# Nanobody variants against Arabidopsis CPL3

The target is a portion of RNA polymerase II C-terminal domain phosphatase-like 3 (CPL3) from Arabidopsis thaliana. The modelled site spans several loops and neighboring helices and strands, with a mixture of charged, polar and hydrophobic side chains.

Target sequence: FASQKLSLVLDIDHTLLNSAKFNEVESRHEEILRKKEEQDREKPYRHLFRFLHMGMWTKLRPGIWNFLEKASKLYELHLYTMGNKLYATEMAKLLDPKGVLFNGRVISKGDDGDPLDGDERVPKSKDLEGVMGMESSVVIIDDSVRVWPQHKMNLIAVERYLYFPCSRRQFGLLGPSLLEL

Starting binder, a 120-residue nanobody: EVQLVESGGGLVQPGGSLTLSCAASGFTFSHGWLAWYRQAPGKKRELVAGIWSGGSTWYDDSVKGRFTISRDNAKNSVYLQMNSLRAEDTAVYYCARTETSYSEGGTDVWGQGTLVTVSS

All structures and outcomes here are computed rather than measured, with each mutation's effect inferred from the predicted interface. Numbering runs sequentially along each chain, without an antibody scheme. Each design is built from and compared with the best so far, called the reference.

## Design 1: W52V

Problem: Predict the consequence of W52V, in CDR2, for target engagement.

Solution: Probably weaker engagement. Valine replaces a broad aromatic ring with a short branched group, which may offer too little packing surface. Neither this design nor the start can be placed reliably on the target, so contacts cannot confirm that. The start remains the reference.

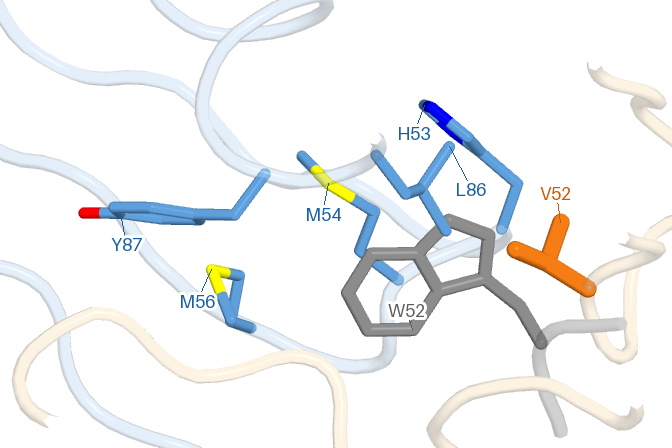
W52V near target H53, M54 and L86, with the old side chain gray, the new one orange and target residues blue. These views use one predicted model apiece and draw its polar contacts as dashes; only those that persist from model to model count as bonds in the text.

## Design 2: G106H

Problem: Is G106H, in CDR3, a predicted improvement over the reference?

Solution: No, it is a predicted step backward. Histidine adds a polar ring where glycine allows a flexible backbone. The binding geometry stays uncertain, leaving no contacts to explain the result, and the mutation is dropped.

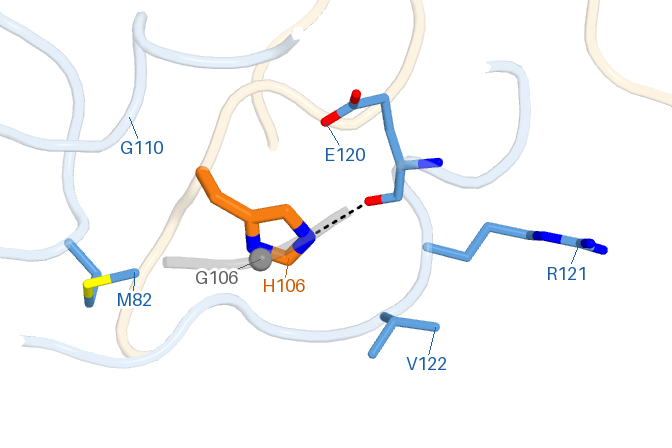
G106H near target M82, R121 and V122, with the old binder laid onto the new pose.

## Design 3: G106Y

Problem: With G106Y in CDR3, would the binder hold the target more firmly?

Solution: Yes, far more firmly, according to the prediction. The binder now takes a well-defined position, with Y106 resting against V122 in a target loop. Since histidine does poorly here, the benefit probably comes from tyrosine's larger, more hydrophobic ring. G106Y is carried forward in the new reference.

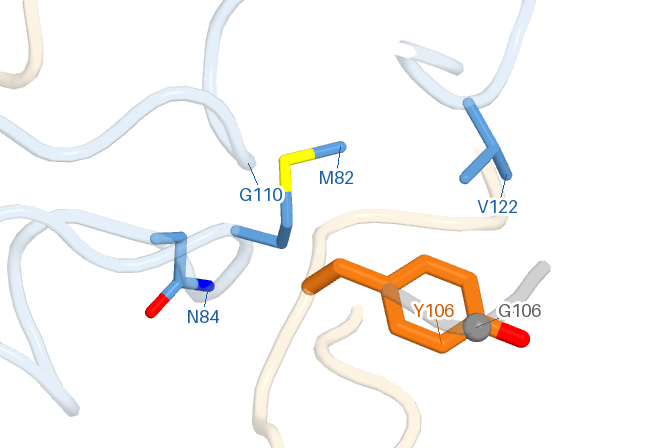
G106Y near target M82, N84 and V122, with the old binder superimposed on the new pose.

## Design 4: S103I and E104K

Problem: Will the target be bound less tightly after S103I and E104K in CDR3?

Solution: Yes, predicted binding is far less tight. In the reference, binder S103 hydrogen-bonds to target D13 and lies against S19. Binder E104 touches target D13 and M82, close to the like charges of D11 and D13. Lysine might seem suited to those acids, yet the pair leaves no dependable pose. Isoleucine's bulk or the charge reversal could be responsible, and neither is kept.

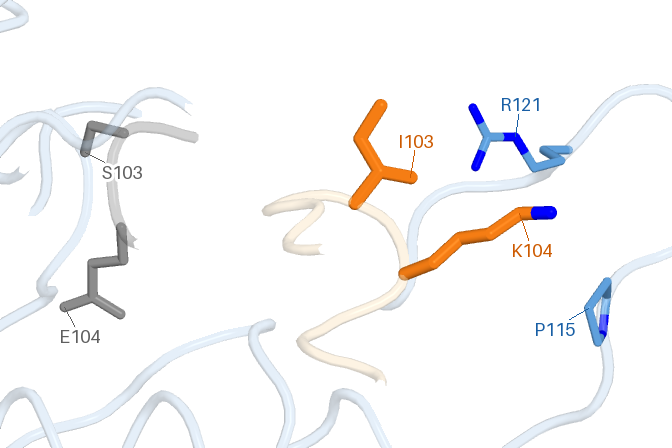
S103I and E104K with target P115 and R121, the old binder laid onto the new pose.

## Design 5: D108S

Problem: True or false: compared with the reference, D108S in CDR3 changes predicted binding very little.

Solution: False; predicted binding deteriorates sharply. Binder D108 only grazes target R121, yet with serine the binder has no reliable placement. So small a contact does not explain the loss, though the acid may attract the arginine or help shape CDR3. D108 stays.

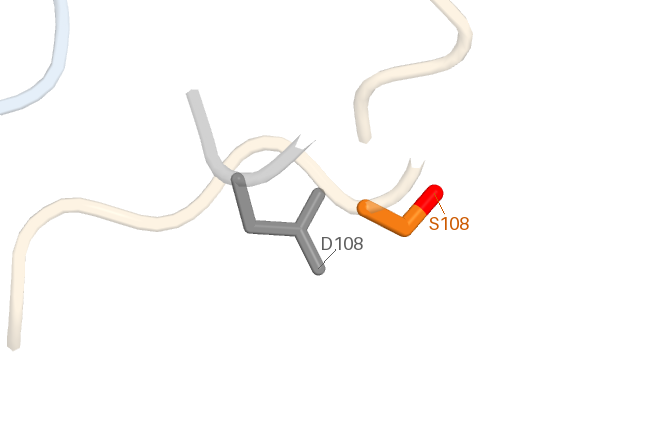
D108S, with no target residue close enough to be drawn.

## Design 6: W52D and W58D

Problem: Say we put W52D and W58D into CDR2. Gain, loss, or no real change in binding?

Solution: A large predicted loss. In the reference, binder W52 lies against target H53, M54, L86 and E90, while binder W58 covers target K85 and L86. With two aspartates, no convincing pose remains. Small charged groups probably suit the hydrophobic patch at target M54 and L86 poorly. The pair is discarded.

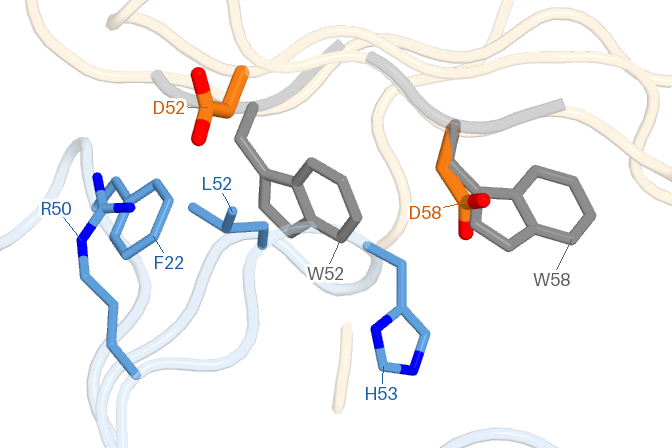
W52D and W58D with target F22, R50, L52 and H53, the old binder superimposed on the new pose.

## Design 7: W52F and Y102Q

Problem: Predict how W52F in CDR2 and Y102Q in CDR3 affect target engagement.

Solution: Probably stronger engagement. Binder F52 keeps tryptophan's contacts with target H53, M54, L86 and E90, suggesting that a smaller aromatic ring suffices. Binder Y102 leans on target Q170 and makes a backbone hydrogen bond to E24, whereas glutamine merely brushes Q170. Binder R45 also loses a hydrogen bond to the target D112 backbone. These contacts do not explain the gain, and neither mutation earns sole credit. Both enter the reference.

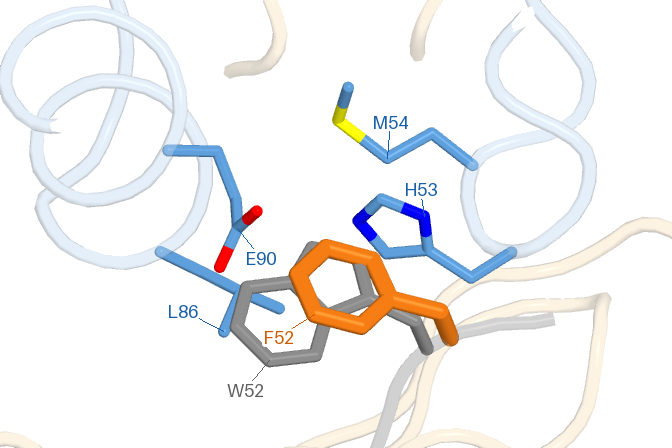
W52F beside target H53, M54, L86 and E90.

## Design 8: T98Y and S103N

Problem: Does the CDR3 pair T98Y and S103N improve on the reference?

Solution: No, it is a computed step backward. At binder position 98, tyrosine trades threonine's hydrogen bond to target N84 for one to D111, and presses against N84 and L86. At binder position 103, asparagine adds a hydrogen bond to the target S19 backbone, but the backbone bond to target Y87 gives way to packing. Binder W33 and L47 lose their packing against target M54 and K85, respectively. The added bulk may disturb the wider fit, and the reference stands.

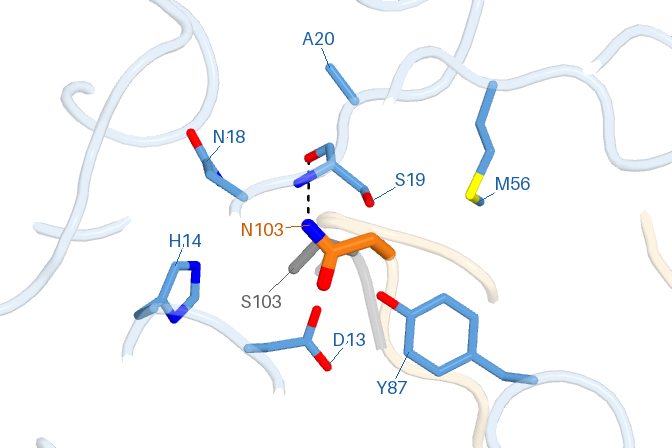
S103N among target D13, S19, M56 and Y87.

## Design 9: W58L and S103A

Problem: Given W58L in CDR2 and S103A in CDR3, would the binder grip more firmly?

Solution: No, it is expected to grip less firmly. Binder L58 keeps contact with target L86 but exchanges K85 for T89. Binder A103 still touches target S19 but lacks serine's backbone hydrogen bond to Y87. Lost aromatic surface or that missing bond may outweigh a new bond from the binder G105 backbone to target N84. Neither mutation is retained.

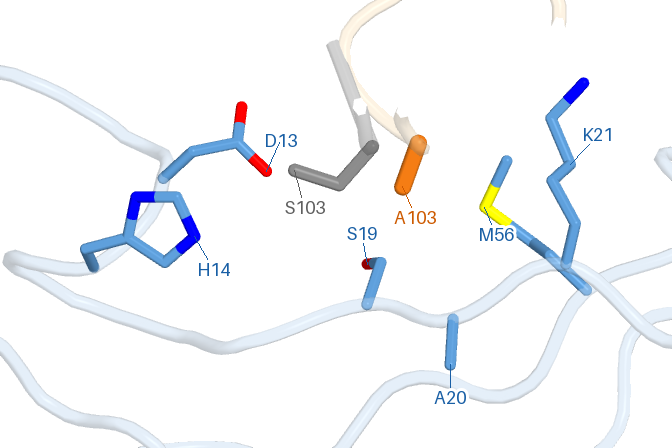
S103A near target D13, H14, S19 and M56.

## Design 10: G54L and G105Y

Problem: Will binding be less tight after G54L in CDR2 and G105Y in CDR3?

Solution: Yes, less tight, as modelled. Binder G54 and G105 make backbone-to-backbone hydrogen bonds with target H53 and N84, respectively. Leucine replaces the first with packing against target L52 and H53. Tyrosine keeps the second and adds contacts with target K21, M56 and Y87, while binder S103 loses its backbone bond to Y87. One or both loops may need glycine's flexibility, and both glycines stay.

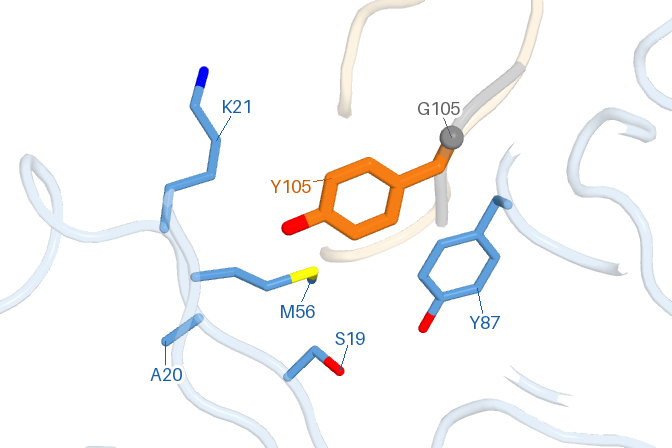
G105Y beside target K21, M56 and Y87.

## Design 11: G32Y and S103G

Problem: True or false: G32Y in CDR1 with S103G in CDR3 changes predicted binding very little.

Solution: False; predicted binding improves. Binder Y32 just reaches target K21, where glycine has no steady contact. Binder G103 gives up serine's contact with target S19 but keeps the backbone hydrogen bond to Y87. New hydrogen bonds join the binder H31 backbone to target K21 and binder E104 to the target G83 backbone. E104 also no longer sits near the like charge of target D11, although binder T107 loses a backbone-to-backbone bond with target G110. Glycine may let CDR3 settle better, but the two effects cannot be separated. Both mutations join the reference.

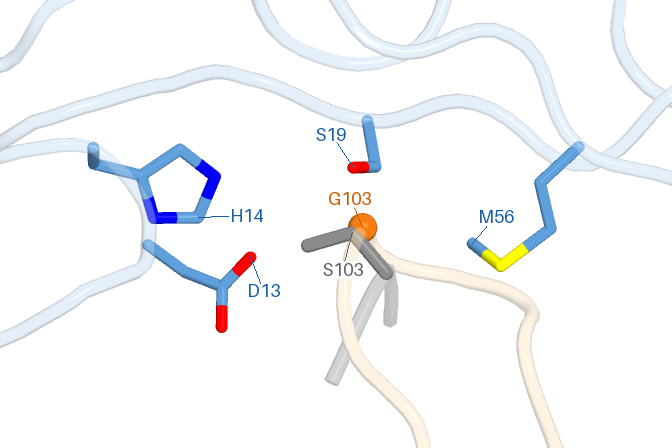
S103G near target D13, H14, S19 and M56.

## Design 12: T98L

Problem: Say we introduce T98L into CDR3. Gain, loss, or no real change?

Solution: No real change is predicted. Threonine's hydrogen bond to target N84 gives way to glancing contacts with N84 and L86. A few contacts disappear elsewhere, while binder R45 gains a salt bridge to target D114, which may compensate. The reference keeps T98.

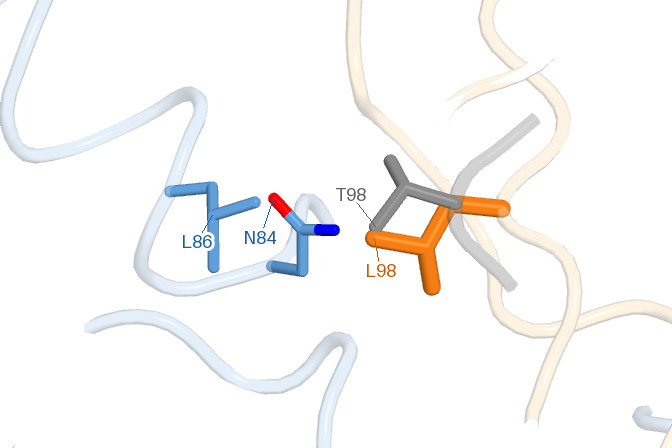
T98L beside target N84 and L86.

## Design 13: E99Y and T107K

Problem: Predict the consequence of E99Y and T107K, both in CDR3, for engagement.

Solution: Probably weaker engagement. Binder E99 forms a salt bridge with target K21, whereas tyrosine makes a backbone hydrogen bond to N84. Binder T107 hydrogen-bonds to target N84 and the G110 backbone, whereas lysine lies against target E120 and R121, near the arginine's positive charge. The pose also shifts. Poorer charge matching at either position is a plausible cause, and the pair is dropped.

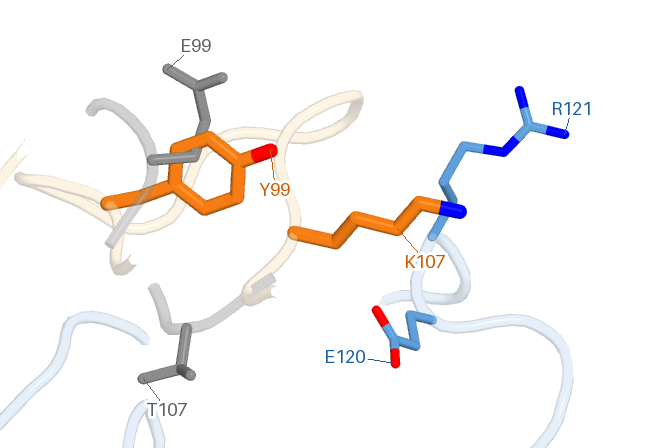
E99Y and T107K with target E120 and R121, the old binder laid onto the new pose.

## Design 14: S101H and Q102N

Problem: Is the CDR3 variant with S101H and Q102N an improvement over the reference?

Solution: No, it is predicted to be on par. Binder S101 skims target K21 and E24, while histidine rests against E24 and hydrogen-bonds to it. Binder N102 keeps glutamine's contact with target Q170 and adds a backbone bond to E24. Backbone bonds from binder H31 and G103 to target K21 and Y87 disappear, perhaps cancelling the gains. The reference is unchanged.

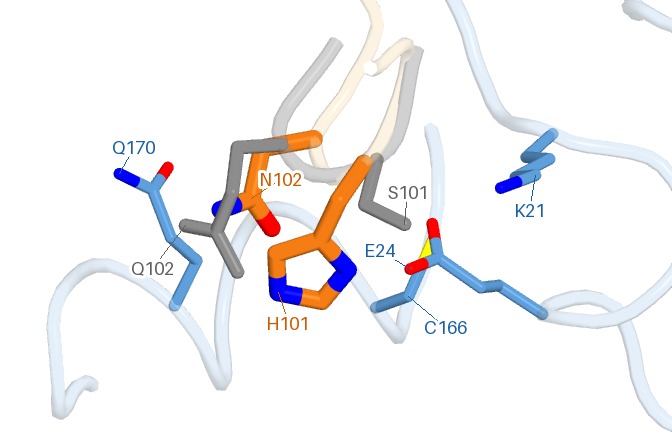
S101H and Q102N near target K21, E24 and Q170.

## The best design

Design 11 is the best overall, carrying G32Y, W52F, Y102Q, S103G and G106Y. Its interface is confidently modelled, and its predicted binding is far better than the start's.

Final sequence: EVQLVESGGGLVQPGGSLTLSCAASGFTFSHYWLAWYRQAPGKKRELVAGIFSGGSTWYDDSVKGRFTISRDNAKNSVYLQMNSLRAEDTAVYYCARTETSQGEGYTDVWGQGTLVTVSS

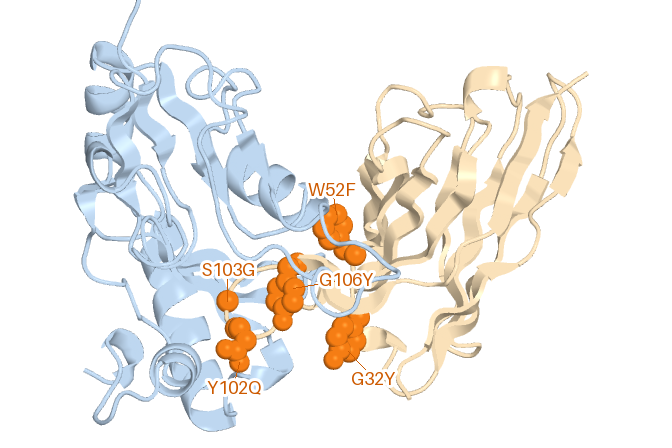
The final complex, with the target pale blue, the binder pale orange and side chains that differ from the start as orange spheres.

## What this target wants from a binder

The predictions favor tyrosine at binder position 106, the only mutation here to give a gain on its own, although its contact with target V122 is not among the final design's main ones. They also favor aromatic rings at binder positions 52 and 58, which join W33 and L47 around target L86. Binder framework residues Y37, R45, Y94 and W110 meet the target loop from D111 to P115.

In CDR3, the favored pattern is an acid at 99 facing target K21, threonine at 107 bonding to target N84, and the acids at 104 and 108 left in place. Glycine appears to suit binder positions 54, 103 and 105, where the backbone makes the hydrogen bonds. Many of these preferences rest on paired mutations and remain tentative. Positions 98, 101 and 102 tolerate some variation.

The predictions argue against valine at binder position 52, histidine at 106 and serine at 108. They also disfavor designs that replace the CDR2 aromatics with acids, add bulk at 103, or bring a positive charge beside target R121.